A methionine near the end of a helix, between a glutamine and a glycine, marks this site on a translation initiation factor from Chloroflexota. The binder is a nanobody, numbered sequentially along its chain, as is the target. All structures here are computed, and each effect reflects how a model rates the predicted interface, with nothing measured.

Target sequence: MPLPAPANPPSNGSGASVRVQRERKGRRGKTVSVITGVPGPEARRQDLLKQLKQKLGTGGALEGDNIVIQGDHRDRAVDLLNQMGYRAKAAGG

Starting nanobody: QVQLQESGGGLVQPGGSLRLSCAASGRNISTDNVSWFRQAPGKEREFVAVAAPNPADSFYADSVQGRFTVSRDDAKNTVYLQMNSLKPEDTAVYYCAIYIKTPDSDGVFYWGQGTQVTVSS

That methionine is the target's Met84, met by the nanobody's Phe37, Phe47 and Phe59. Every substitution is in the nanobody, and each variant is compared with the reference, the best design up to that point.

The first variant has tryptophan in place of Val108 and histidine in place of Phe109, both in CDR3. The valine has no lasting target contact, while the phenylalanine rests on the target's Asn82 and Gly85. The calculation favors the pair, which becomes the reference. Trp108 only grazes the target's Pro6, but His109 hydrogen-bonds to the Asn82 backbone. A polar ring may suit the exposed carbonyls at a helix end, though either substitution could be responsible.

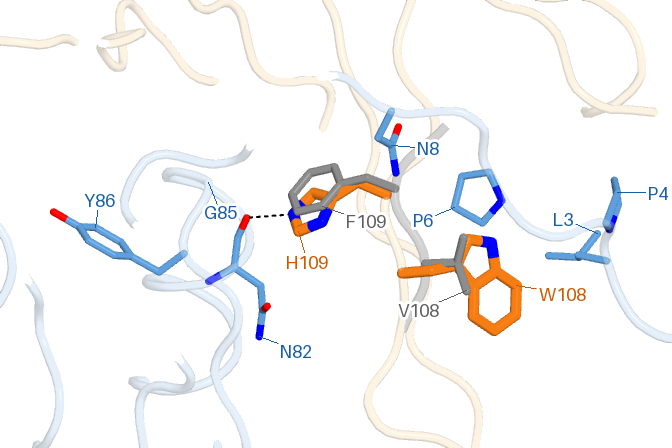
Histidine at 109 and tryptophan at 108 near the target's Pro6, Asn82 and Gly85, with old side chains gray, new ones orange and target residues blue. Here and below, any dashes link polar atoms that lie close in one sampled model; some don't hold up in repeat predictions, and the text doesn't count them.

Also in CDR3, phenylalanine goes in place of Tyr99, which lies against the target's Asn82, and arginine in place of Ser105, which has no steady partner. This is a better predicted binder and is carried forward. Phe99 keeps the contact, suggesting the hydroxyl is dispensable. Arg105 finds no partner, so the contacts leave the gain unexplained.

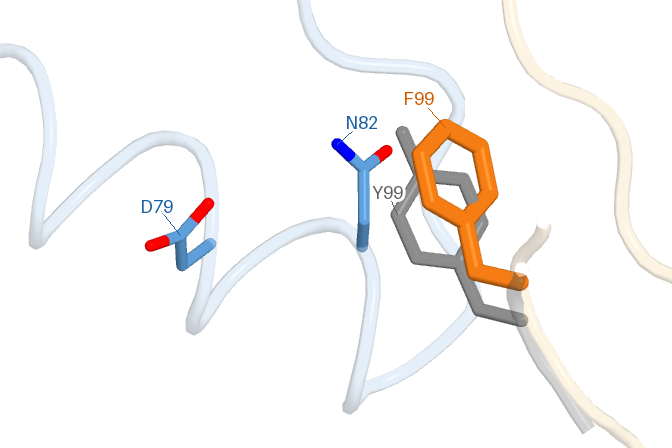
Phenylalanine in place of Tyr99, beside the target's Asp79 and Asn82.

Phe59 in CDR2 touches the target's Lys55, Leu80 and Met84. Arginine in its place is combined with leucine in place of Phe99, the neighbor of the target's Asn82. The variant is strongly disfavored by the calculation, and no reliable binding mode emerges. Both rings are lost, and a positive charge probably fits poorly among hydrophobic side chains and a lysine.

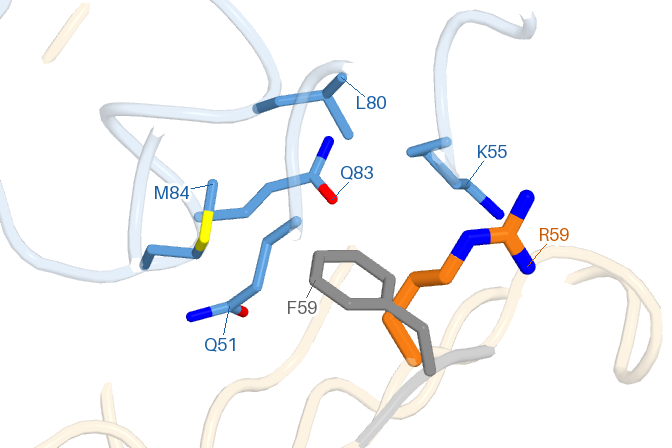
Arginine in place of Phe59, overlaid on the reference pose near the target's Lys55, Leu80 and Met84.

The backbone of Asp57 in CDR2 hydrogen-bonds to the target's Lys55. Glutamate in its place, with isoleucine in place of Phe59 on the Leu80 patch, gives a far poorer predicted binder. The nanobody shifts, and Glu57 keeps the bond. Ile59 touches Lys55 and Met84 but misses Leu80, perhaps lacking the ring's reach.

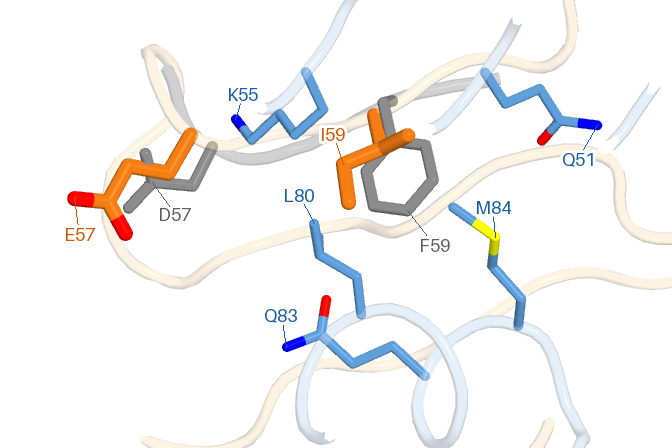
Isoleucine at 59 and glutamate at 57, with the target's Lys55, Leu80 and Met84.

Methionine in place of Phe59 alters the same contact, alongside glycine in place of Tyr110, a CDR3 residue with no firm contact at this stage. The calculation strongly disfavors them and cannot place the nanobody with confidence. A flexible chain may be a poor stand-in for a flat ring, and glycine may also loosen the loop.

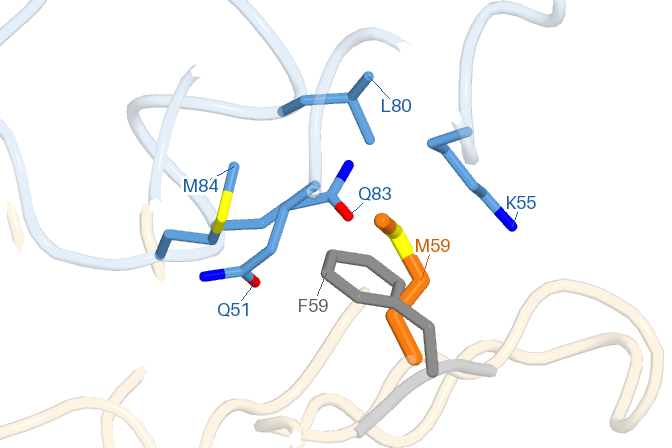
Methionine in place of Phe59, superimposed on the reference pose by the target's Lys55, Leu80 and Met84.

Tyrosine in place of Val50 changes a CDR2 residue that touches the target's Gln83. Predicted binding is much poorer, with no dependable pose. The space against the glutamine is probably too small for a ring.

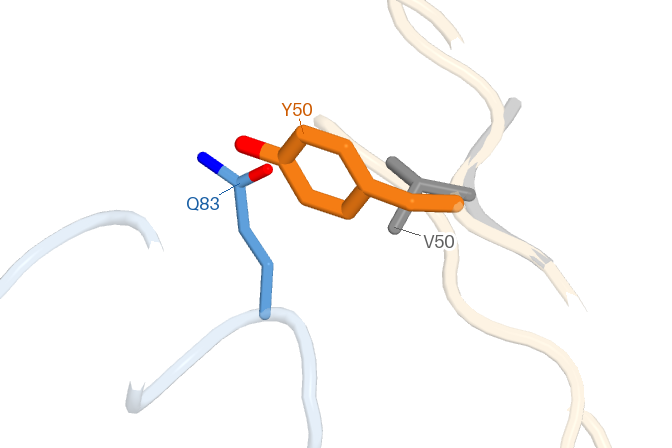
Tyrosine in place of Val50, overlaid on the reference pose at the target's Gln83.

Ser35 in CDR1 hydrogen-bonds to the backbone of the target's Gln83. Tyrosine in its place comes with asparagine in place of the still unengaged Tyr110. This variant is heavily disfavored, and its placement is uncertain. The likelier cause is bulk where a small hydroxyl meets the target's main chain, though the effects are not separated.

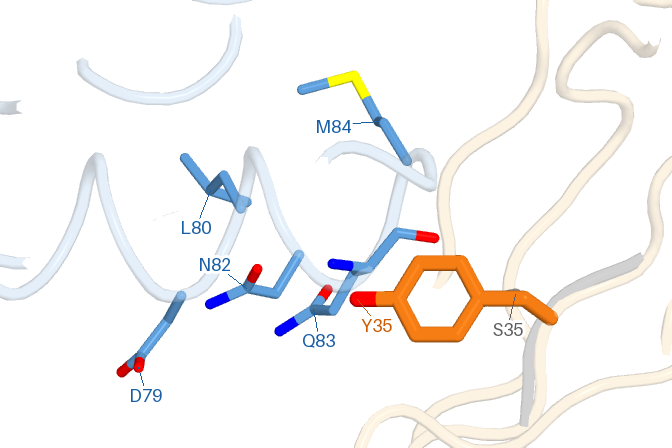
Tyrosine in place of Ser35, set on the reference pose near the target's Asn82, Gln83 and Met84.

Leucine in place of Phe59 changes only the contact with the target's Lys55, Leu80 and Met84. The result is a far poorer predicted binder without a trustworthy pose. Hydrophobicity alone is evidently insufficient, and the broad aromatic face seems to be what spans these side chains.

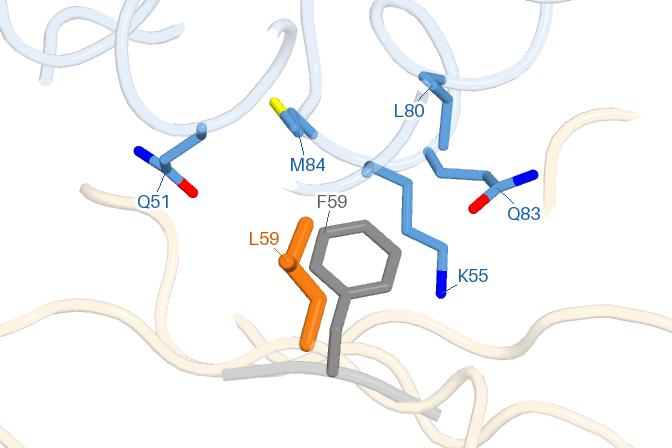
Leucine in place of Phe59, with the target's Lys55, Leu80 and Met84.

Arginine in place of Asp57, next to the target's Lys55, is paired with valine in place of Phe99, next to its Asn82. The calculation strongly disfavors the combination and settles on no clear pose. Repulsion from the lysine and loss of the ring are both plausible causes.

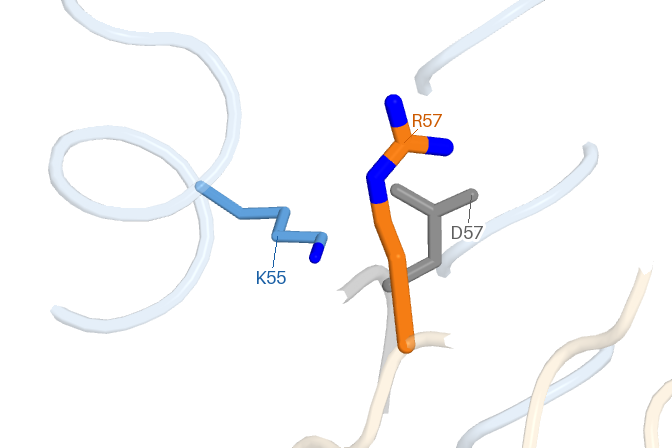
Arginine in place of Asp57, overlaid on the reference pose beside the target's Lys55.

Glycine in place of Thr102 removes a CDR3 side chain with no persistent target contact. This variant is favored and becomes the reference. The glycine makes no contact either, but the pose shifts, and Arg105 now lies against the target's Ala90 and hydrogen-bonds to its backbone, despite approaching the target's like-charged Arg74. Added backbone freedom probably lets the loop reach that strand.

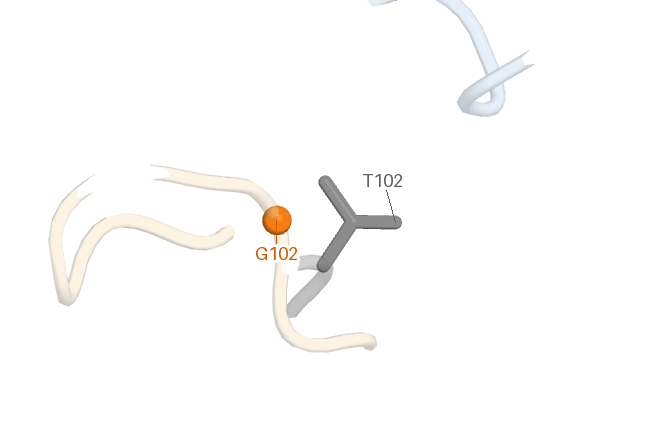
Glycine in place of Thr102, with no target residue near enough to draw.

Asparagine in place of Asp57 neutralizes the residue whose backbone bonds to the target's Lys55. Predicted binding is essentially unchanged, and the reference stands. Asn57 only brushes the lysine, so neither the charge nor that bond appears essential.

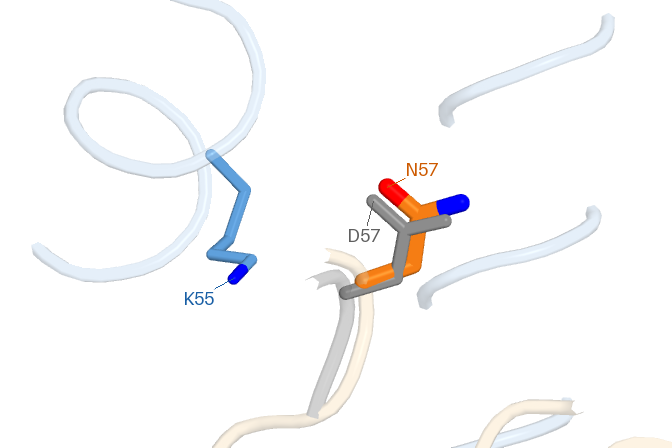
Asparagine in place of Asp57, beside the target's Lys55.

Isoleucine in place of Phe59, on the Leu80 patch, now accompanies tyrosine in place of His109, which touches the target's Asn82 and Gly85. The pair is strongly disfavored. Tyr109 preserves the hydrogen bond to the Asn82 backbone and reaches the target's Pro9, whereas Ile59 retains only Lys55. Given the leucine result, position 59 is the likelier cause.

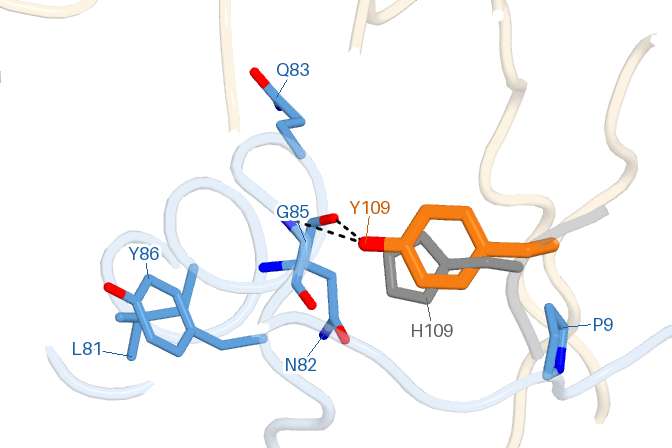
Tyrosine in place of His109, near the target's Pro9, Asn82 and Gly85.

Threonine goes in place of Val50, against the target's Gln83, and glutamine in place of Tyr110, which by now touches the target's Pro6 and bonds to its Pro4 backbone. The calculation favors this variant, making it the reference. Thr50 stays on Gln83, and the nanobody's Phe47 and Phe59 join it. Gln110 has no stable partner, and Lys101 loses its salt bridge to the target's Asp79. A closer fit around Gln83 may outweigh the losses, but neither substitution is tested alone.

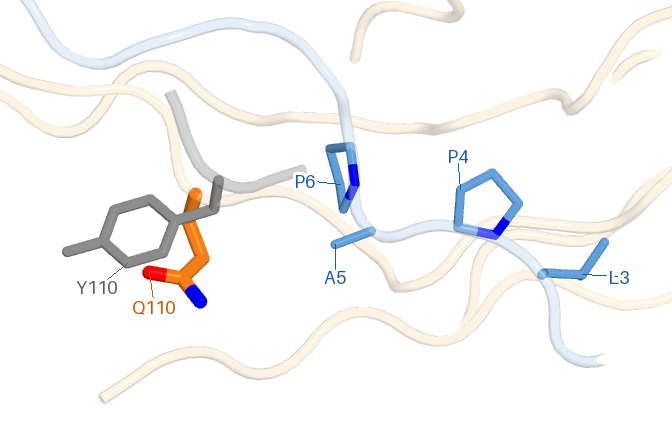
Glutamine in place of Tyr110, near the target's Pro4 and Pro6.

Leucine in place of Asn33, a CDR1 contact of the target's Gln83, comes with histidine in place of Phe99, against its Asn82. This is a much poorer predicted binder, lacking a credible pose. Reversing the polarity at either contact could be the cause.

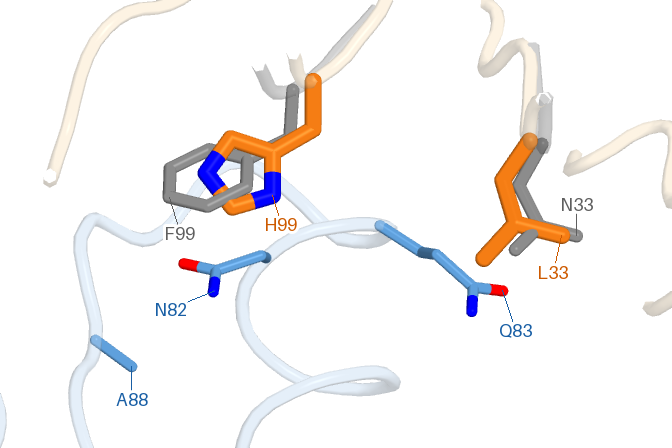
Histidine at 99 and leucine at 33, overlaid on the reference pose near the target's Asn82 and Gln83.

Serine in place of Thr50, on the target's Gln83, is combined with leucine in place of His109, which bonds to the target's Asn82 backbone. The calculation strongly disfavors them. Ser50 gains a hydrogen bond to Gln83, but Leu109 touches Asn82 without bonding, the pose shifts, and Arg105 loses the target's Lys89 and Ala90. Losing these backbone anchors may cost more than the new bond returns.

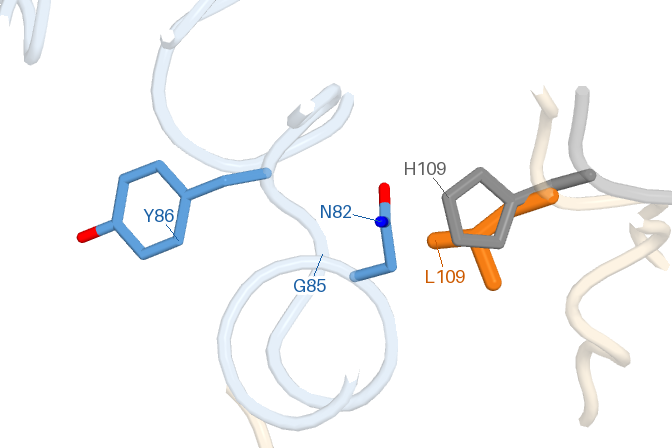
Leucine in place of His109, with the target's Asn82, Gly85 and Tyr86.

Asp106 in CDR3 touches the target's Ala16 and forms a salt bridge with its Arg87. Tryptophan in its place makes a poorer predicted binder. The ring only skims Arg87, and its bulk apparently cannot replace the charge pairing.

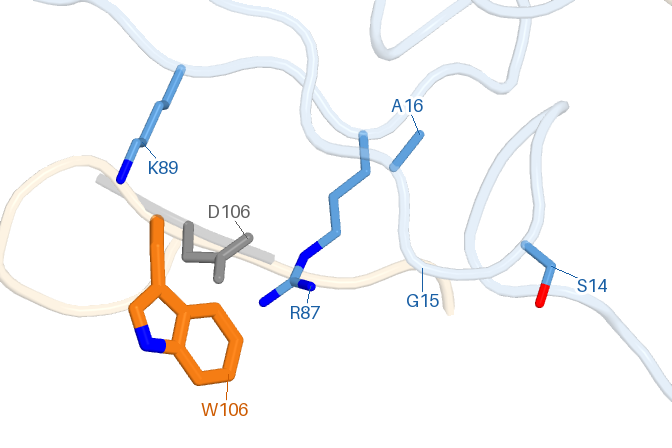
Tryptophan in place of Asp106, near the target's Ala16, Arg87 and Lys89.

The best design overall is therefore the variant that introduces Thr50 and Gln110, retaining Phe99, Gly102, Arg105, Trp108 and His109. It is a far better predicted binder than the starting nanobody, with a confidently modelled interface.

Final nanobody: QVQLQESGGGLVQPGGSLRLSCAASGRNISTDNVSWFRQAPGKEREFVATAAPNPADSFYADSVQGRFTVSRDDAKNTVYLQMNSLKPEDTAVYYCAIFIKGPDRDGWHQWGQGTQVTVSS

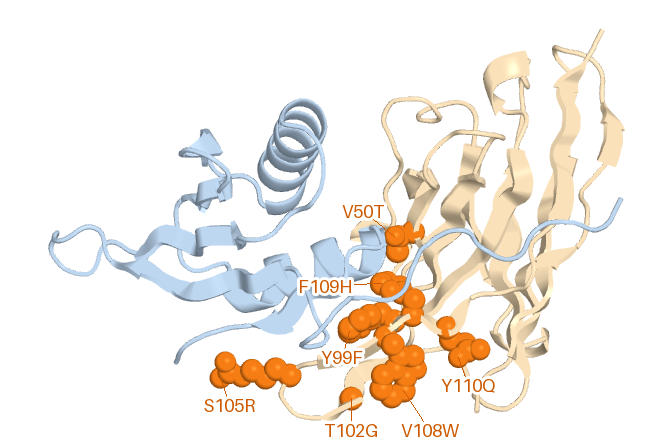
The final complex, with the target pale blue, the nanobody pale orange and side chains that differ from the start as orange spheres.

For this target, the predictions favor aromatic rings around Met84, above all the nanobody's Phe59, which also covers the target's Lys55, Leu80 and Gln83. Gln83 seems to want compact partners: valine or threonine at nanobody position 50 and, on weaker evidence, Ser35 and Asn33. The target's Asn82 is best served, in these variants, by phenylalanine at 99 and a hydrogen-bonding histidine at 109. Glycine at 102 appears to bring Arg105 to the target's Ala90 backbone, while Asp106 pairs with its Arg87. The framework's Glu44 and Asp62 meet the target's Arg44 and Lys50, though neither is varied. The calculation argues against nonaromatic residues at 59, a bulky ring at 50 and trading the acid at 106 for tryptophan. Less certainly, it also disfavors bulk at 35, positive charge at 57 and aliphatic residues at 99 or 109.